# Working a nanobody against a helical patch on a cyanobacterial AAA domain protein

A methionine sits at the end of a helix on this target, just where the chain turns into a loop. Its flexible, nonpolar side chain lies near a second helix that presents small aliphatic residues, a tyrosine and an arginine. The target is an AAA domain-containing protein from Cyanobacteriota, possibly a single domain of it, and the binder is a 116-residue nanobody. All structures and binding outcomes here come from prediction, not experiment.

Target sequence: MQIRLAVISNAGGSGKTTLSVHLAYELAKRGFKVALMDLDPQGSLTLFCGLTPPEPEQTLAAVLNDNFDGSWPLIPCWTNHIDNVAICQGGMVLTQTADELVLHKRGAYLLNDSLTDHPLEHDLIIFDCPATLGPLPLMALAACTHIVVPVQLEPKSVQGAARLLEWYYYHIRHLRLKPQPEILGFVPCQYDRKRAVHRQLNQSLPLQLEQMGIRTFPAIRNSTEFANASGQGLPLHLHRPSHSALADFKEIASSLASII

Starting nanobody: QVQLQESGGGLVQAGGSLRLSCAASGNISRLFYMGWYRQAPGKEREFVAGIFSDSTKYADSVKGRFTISRDNAKNTVYLQMNSLKPEDTAVYYCAAFTLEDGEFYWGQGTQVTVSS

Backbone model:
Amino acid sequence: MQIRLAVISNAGGSGKTTLSVHLAYELAKRGFKVALMDLDPQGSLTLFCGLTPPEPEQTLAAVLNDNFDGSWPLIPCWTNHIDNVAICQGGMVLTQTADELVLHKRGAYLLNDSLTDHPLEHDLIIFDCPATLGPLPLMALAACTHIVVPVQLEPKSVQGAARLLEWYYYHIRHLRLKPQPEILGFVPCQYDRKRAVHRQLNQSLPLQLEQMGIRTFPAIRNSTEFANASGQGLPLHLHRPSHSALADFKEIASSLASII
Amino acid sequence: QVQLQESGGGLVQAGGSLRLSCAASGNISRLFYMGWYRQAPGKEREFVAGIFSDSTKYADSVKGRFTISRDNAKNTVYLQMNSLKPEDTAVYYCAAFTLEDGEFYWGQGTQVTVSS
């Protein structure tokens, strides 16, 4: 079964693109065909995957219009190492696309419409969303089967998580989605165990979410090697294959693999 | 800052019904989640049913027998319990979560006893 995973957060600096990239590589290592789709006007996947900036027609913007003919602008990446990951790039043109989506009668459904009319064969499609709860993450919500939510460990993280849950529950009802996308879980990111605030929040946030029946995954640790890897256009797997932080993705990846 | 008052507990025969109510008061703007939990003697508190704005969730052990509902005008959540079994005997607690302060609030609990 094709899994369409939206990586959604409501705060910048949450580690969303790092999460998207590393889940893609983990599932690709397991033999799954993976597509990464960049819904972020910042275009961070271009950098993280070592690609050159795209022309607007080489971005997801080409998919999100009435004239899309099924020619998905997918580029293979990390081809010296694997052959089963493809990227649809994003960029600043998506700012205009987001404005147009607000006015479009089908707006939130356009991505799902394109996937329905022009299906992809990938086992896993990952939508890397901008760190706001605007039109582009809403469109991803309407097209996905599951969401995963990276969160920073900050004093207001519980309120931030609750606001995202309010947004999610409002829109899955309001958009009348069938089947409704499921919450795979929340993921604390950039965890620094040397910080008492992080240790305290990494204990309390999962307990509060569990009380509402919302799963959390083990935290993704903070490491400068993630930034070093992205600067070389590589996942940490290829930059530092023995790095202990790679273990932090295993449970999320296994959960995804079990439902494909 | 949020106060919860449960009511409607009592003694009932197996197969019978009860309706629990939980009224929320205090700083109740932005009530996002309300739920019911229960604790039988010698056991941990367990989830029974919850309501997120308009979406409901149920524990497997109560699906089809219990119904959670909400009256937003009264800031009250209800638990209609039908086809009661002796294993439903517990203290039932109401909980609420507010978006304003990001905290859970708990009621004092109401006893439900189901006799065979």

Numbering runs sequentially along each chain, with no antibody scheme. The methionine is target M212, and the nanobody's Y33, F52 and F104 gather around it. CDR1 also reaches target L165 and E166, CDR2 covers Y169 and R173, and CDR3 stretches from V158 and Q159 across to Q208. Framework Y37 hydrogen-bonds to the backbone of target Q211.

Each candidate is built from the incumbent, meaning the best design so far, and compared with it. Every change is in the nanobody.

## D54W

D54, in CDR2, lies against target R173 and forms a salt bridge with it. Replacing it with tryptophan is predicted to be neutral, so the starting design remains the incumbent.

W54 still rests on R173, without the charge pairing. An indole can lie along an arginine side chain, and that contact may make up for the lost salt bridge.

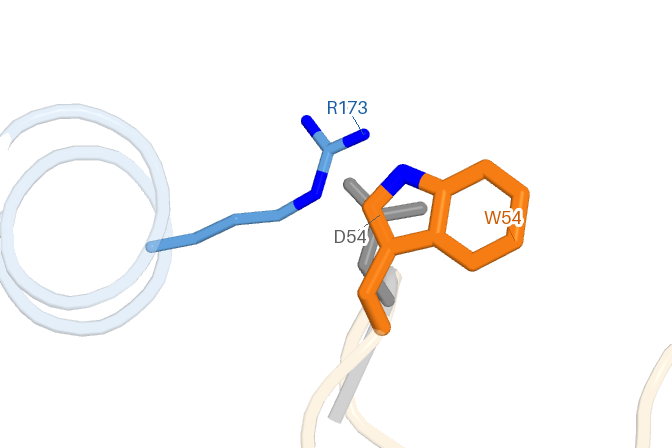
D54W beside target R173, with the old side chain in gray, the new one in orange and target residues in blue. Throughout, dashed lines are the polar contacts of just the one model drawn; a bond that most other predictions lack is treated as absent in the text.

## F97Y

F97, in CDR3, contacts target V158 and A162. With a hydroxyl added to its ring, the candidate ranks lower and is dropped.

The model cannot place this candidate reliably, so there are no new contacts to read. Valine and alanine side chains offer no hydrogen-bond partner, and the hydroxyl may be hard to accommodate while the ring faces them.

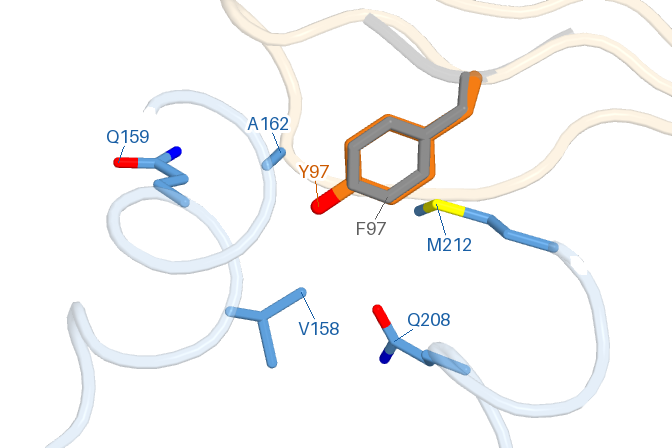
F97Y with target V158, Q159, A162, Q208 and M212.

## G102D

G102, also in CDR3, hydrogen-bonds through its backbone to target Q208. Aspartate here is predicted to impair binding, and glycine stays.

Again the binding mode is uncertain. One possible cause is that a carboxylate near target V158 and Q159 gives up water without finding a positive partner.

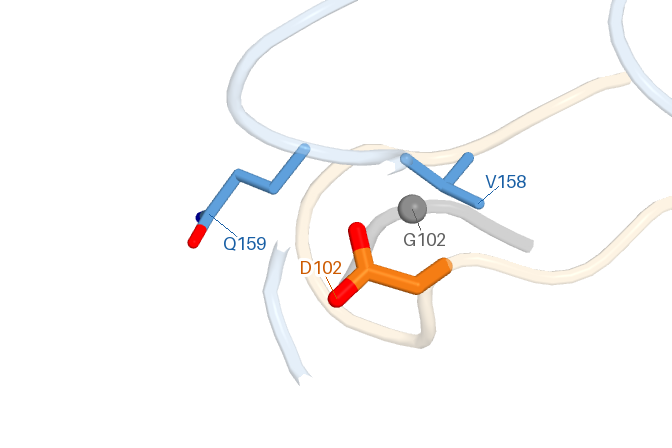
G102D near target V158 and Q159.

## E103D

The neighbouring E103 only grazes target Q208. Shortening it to aspartate leaves the ranking about where it was, and the change is not kept.

D103 does form a hydrogen bond with Q208. Such a bond may largely replace bonds that both groups could make to water, which would leave little net benefit.

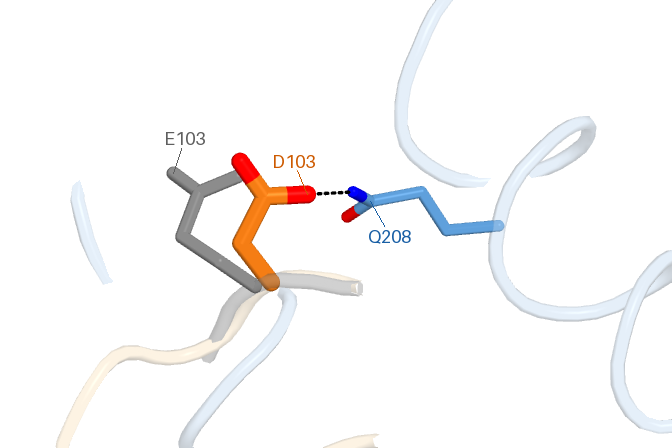
E103D next to target Q208.

## F32Y + L99F + D101L + F104L

In CDR1, F32 lies against target L165 and E166. In CDR3, L99 meets A162, R163 and E166, D101 brushes Q159, and F104 covers Q208, Q211 and M212. With all four replaced, the modelled interface deteriorates, and the incumbent stands.

No dependable pose emerges. The set adds bulk at 32 and 99, removes a charge at 101 and takes a ring away from target M212. Any of these could disturb the fit, and their effects cannot be separated.

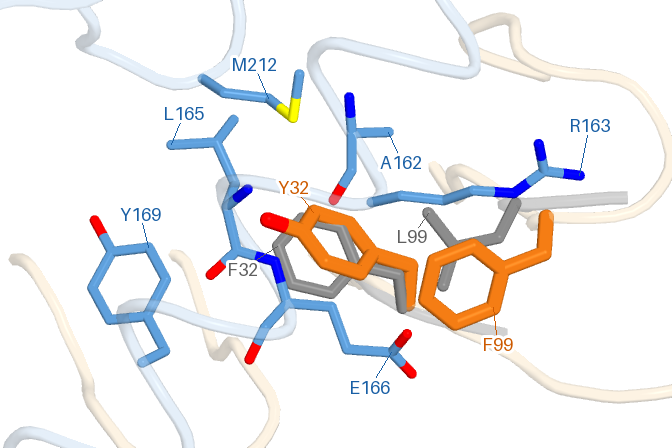
F32Y and L99F, with the variant laid onto the earlier design's pose, among target A162, R163, L165, E166, Y169 and M212.

## S55T

S55, in CDR2, sits against the ring of target Y169. Threonine brings neither a predicted gain nor a loss, so serine is retained.

T55 keeps the same contact. The extra methyl group appears to have room but little to do.

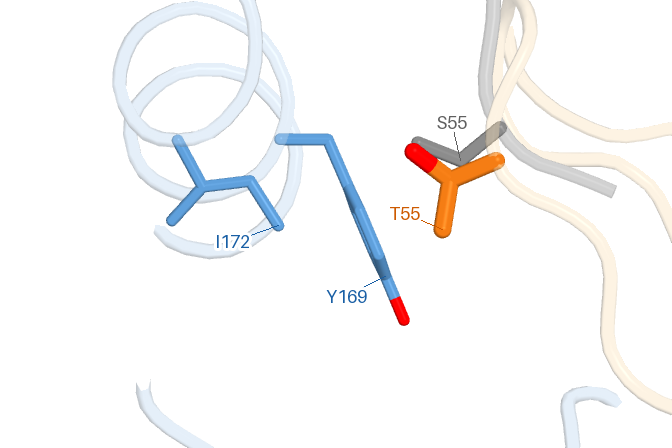
S55T with target Y169 and I172.

## F32L + Y33F + S53D + D101T

F32 contacts target L165 and E166, while Y33 rests on M212. S53 has no lasting contact with the target, and D101 only skims Q159. Together these changes give a large predicted gain, and the candidate becomes the incumbent with all four carried forward.

L32 now lies against target A162 and E166, F33 stays on M212, and D53 forms a salt bridge with R173. T101 remains marginal. The unchanged F52 also picks up target L165 and I214.

Trimming the side chains at 32 and 33 may let the nanobody settle closer to the nonpolar surface, while D53 adds a complementary charge. This candidate alone cannot say which change matters most.

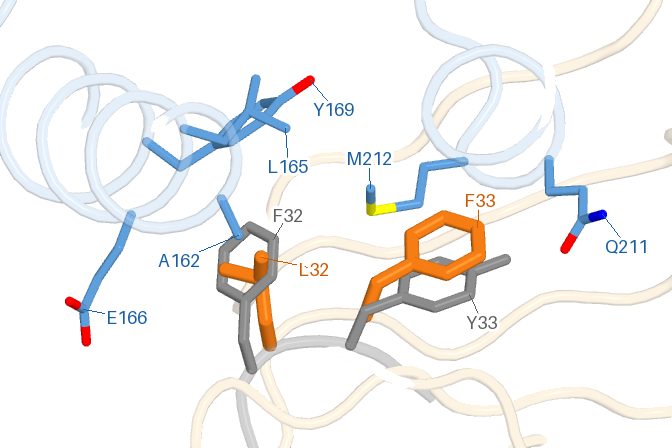
F32L and Y33F among target A162, L165, E166, Y169, Q211 and M212.

## D53G

D53 is salt-bridged to target R173. Removing its side chain is predicted to be strongly deleterious, so aspartate stays.

G53 makes no sustained contact with the target. Because this is a single change, it shows that position 53 matters in the new incumbent. The likely cost is the lost contact with R173, though glycine could also loosen CDR2.

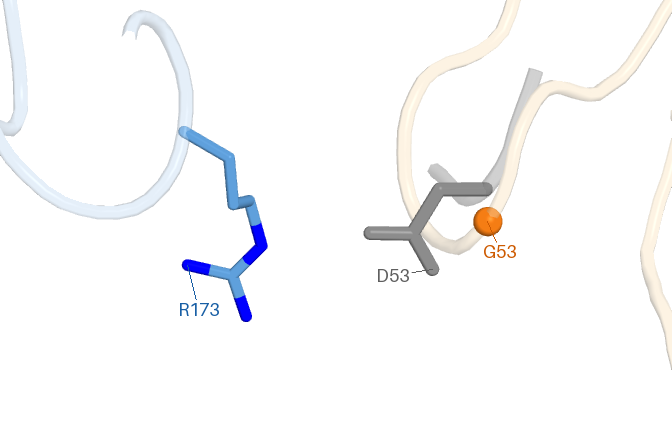
D53G beside target R173.

## L31I

L31, in CDR1, has no persistent contact with the target. The isoleucine version ranks higher and takes over as the incumbent.

I31 makes no persistent contact either, so the interface does not explain the result. A beta-branched residue might help shape the loop that carries L32 and F33, but that is conjecture.

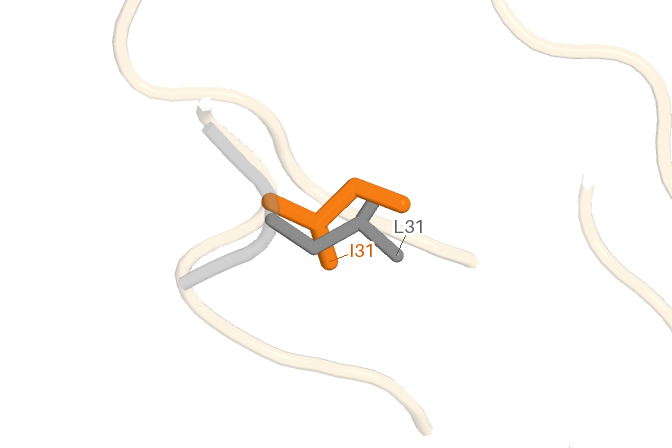
L31I, with no target residue close enough to be drawn.

## F33N

F33 presses against target M212. With asparagine in its place, the candidate ranks far lower and is set aside.

The complex no longer has a well-defined pose. Tyrosine and phenylalanine both give the methionine a broad ring to lie on, whereas a short polar amide probably leaves a gap near the middle of the interface.

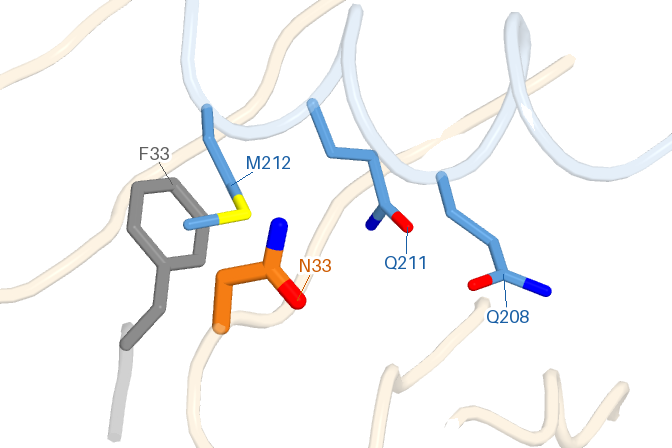
F33N with target Q208, Q211 and M212.

## G102L

G102 still contacts the target through its backbone hydrogen bond to Q208. Leucine is predicted to improve binding, and this candidate becomes the incumbent.

L102 keeps that bond and lays its side chain against target Q159. Meanwhile the nanobody's F97 loses V158 and A162, and its contact is now with M212. Evidently position 102 can take a side chain. The earlier loss with aspartate may reflect its charge or polarity, although it was tried in a different background.

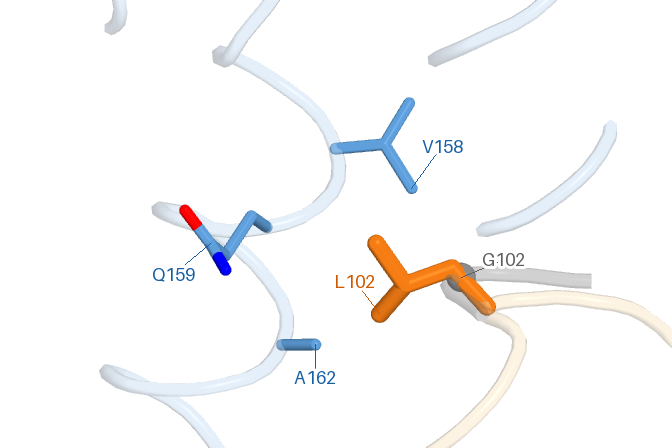
G102L with target V158, Q159 and A162.

## D53Y

D53 continues to pair with target R173. Tyrosine at this position is predicted to be neutral, and the incumbent keeps aspartate.

Y53 lies against both Y169 and R173 of the target, and the nanobody's F97 regains A162. Taken with the glycine result, this suggests that position 53 needs a side chain that engages R173, through either charge or ring contact. It echoes the tryptophan result at 54.

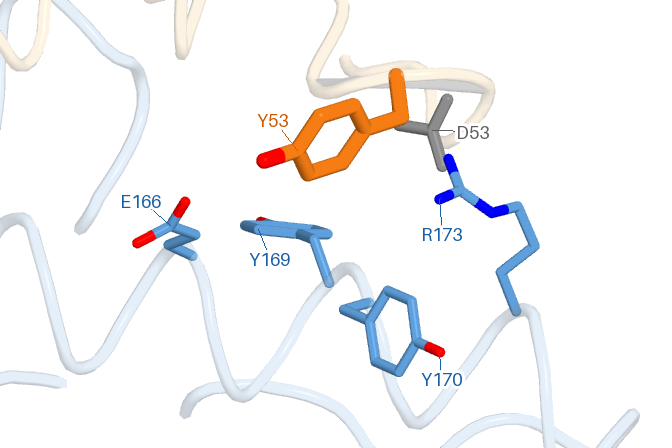
D53Y with target E166, Y169, Y170 and R173.

## F97Y in the presence of L102

In the current incumbent, F97 contacts target M212. This time tyrosine ranks about level with phenylalanine, and the incumbent is unchanged.

Y97 lies against target Q208 and M212 and hydrogen-bonds to Q208, while L102 gains V158. The same change was a predicted loss when the ring faced V158 and A162. Its altered surroundings plausibly give the hydroxyl a partner, enough to offset the cost of accommodating it.

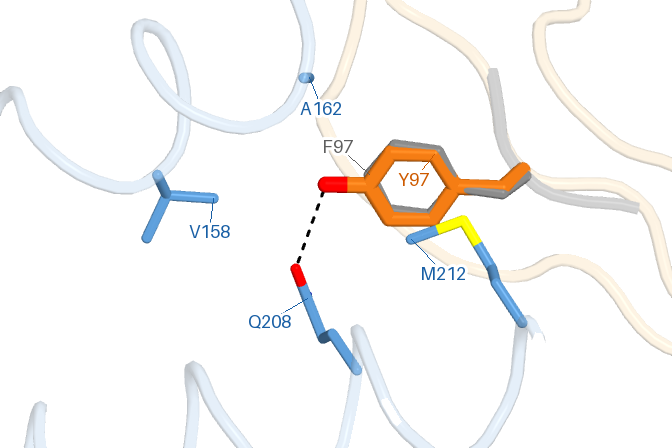
F97Y with target V158, A162, Q208 and M212.

## L32F + D53S + S55T + F97W

L32 now contacts target A162, L165 and E166. D53 pairs with R173, S55 leans on Y169, and F97 meets M212. Changing all four produces a large predicted loss, and none is kept.

F32 touches L165 and E166 but not A162, S53 scarcely reaches R173, and T55 stays on Y169. W97 contacts A162 and M212 and hydrogen-bonds to Q208. Elsewhere, D54 gains packing against R173 and L102 against V158, but F52 loses L165 and L99 loses E166.

Positions 32 and 53 are back to their starting residues. Serine at 53 is a reasonable suspect given the glycine result, and the larger rings at 32 and 97 may push their neighbours off the helix. Neither explanation is isolated here.

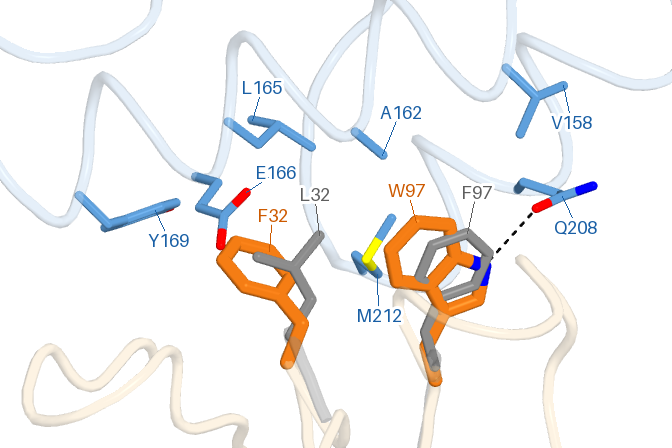
F97W and L32F with target V158, A162, L165, E166, Y169, Q208 and M212.

## The resulting design

The best design overall carries L31I + F32L + Y33F + S53D + D101T + G102L. It ranks far higher than the start, and its interface is predicted with confidence.

Final nanobody: QVQLQESGGGLVQAGGSLRLSCAASGNISRILFMGWYRQAPGKEREFVAGIFDDSTKYADSVKGRFTISRDNAKNTVYLQMNSLKPEDTAVYYCAAFTLETLEFYWGQGTQVTVSS

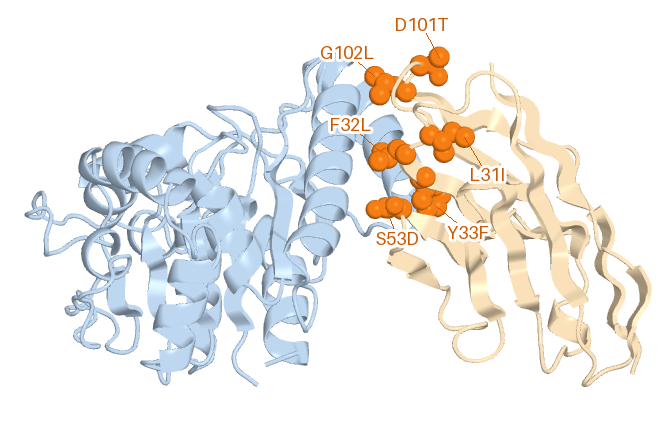
The whole final complex, with the target in pale blue, the nanobody in pale orange and side chains that differ from the start as orange spheres.

## What the predictions favor at this site

The predictions favor an aromatic cluster around target M212, supplied by the nanobody's F33, F52, F97 and F104. F52 also spans target L165, Y169 and I214. Leucines at 32 and 99 cover the helix around A162 and E166, although neither position was changed alone. Framework Y37 and F47, with K57 of CDR2, border target Q211 and G213.

Target R173 is best met by a side chain that can engage it. Aspartates at 53 and 54 both form salt bridges in the final model, and an aromatic residue did about as well when tried at each position separately. Leucine is favored at 102, where it contacts target Q159 and keeps the backbone bond to Q208. Isoleucine is favored at 31 for reasons the contacts do not reveal.

The predictions argue against a small polar residue at 33, glycine at 53 and, at least in the starting design, aspartate at 102. Tyrosine at 97 is tolerated in the setting where it can reach Q208, but offers no predicted gain. As with D103, a new hydrogen bond alone is not enough to raise the ranking.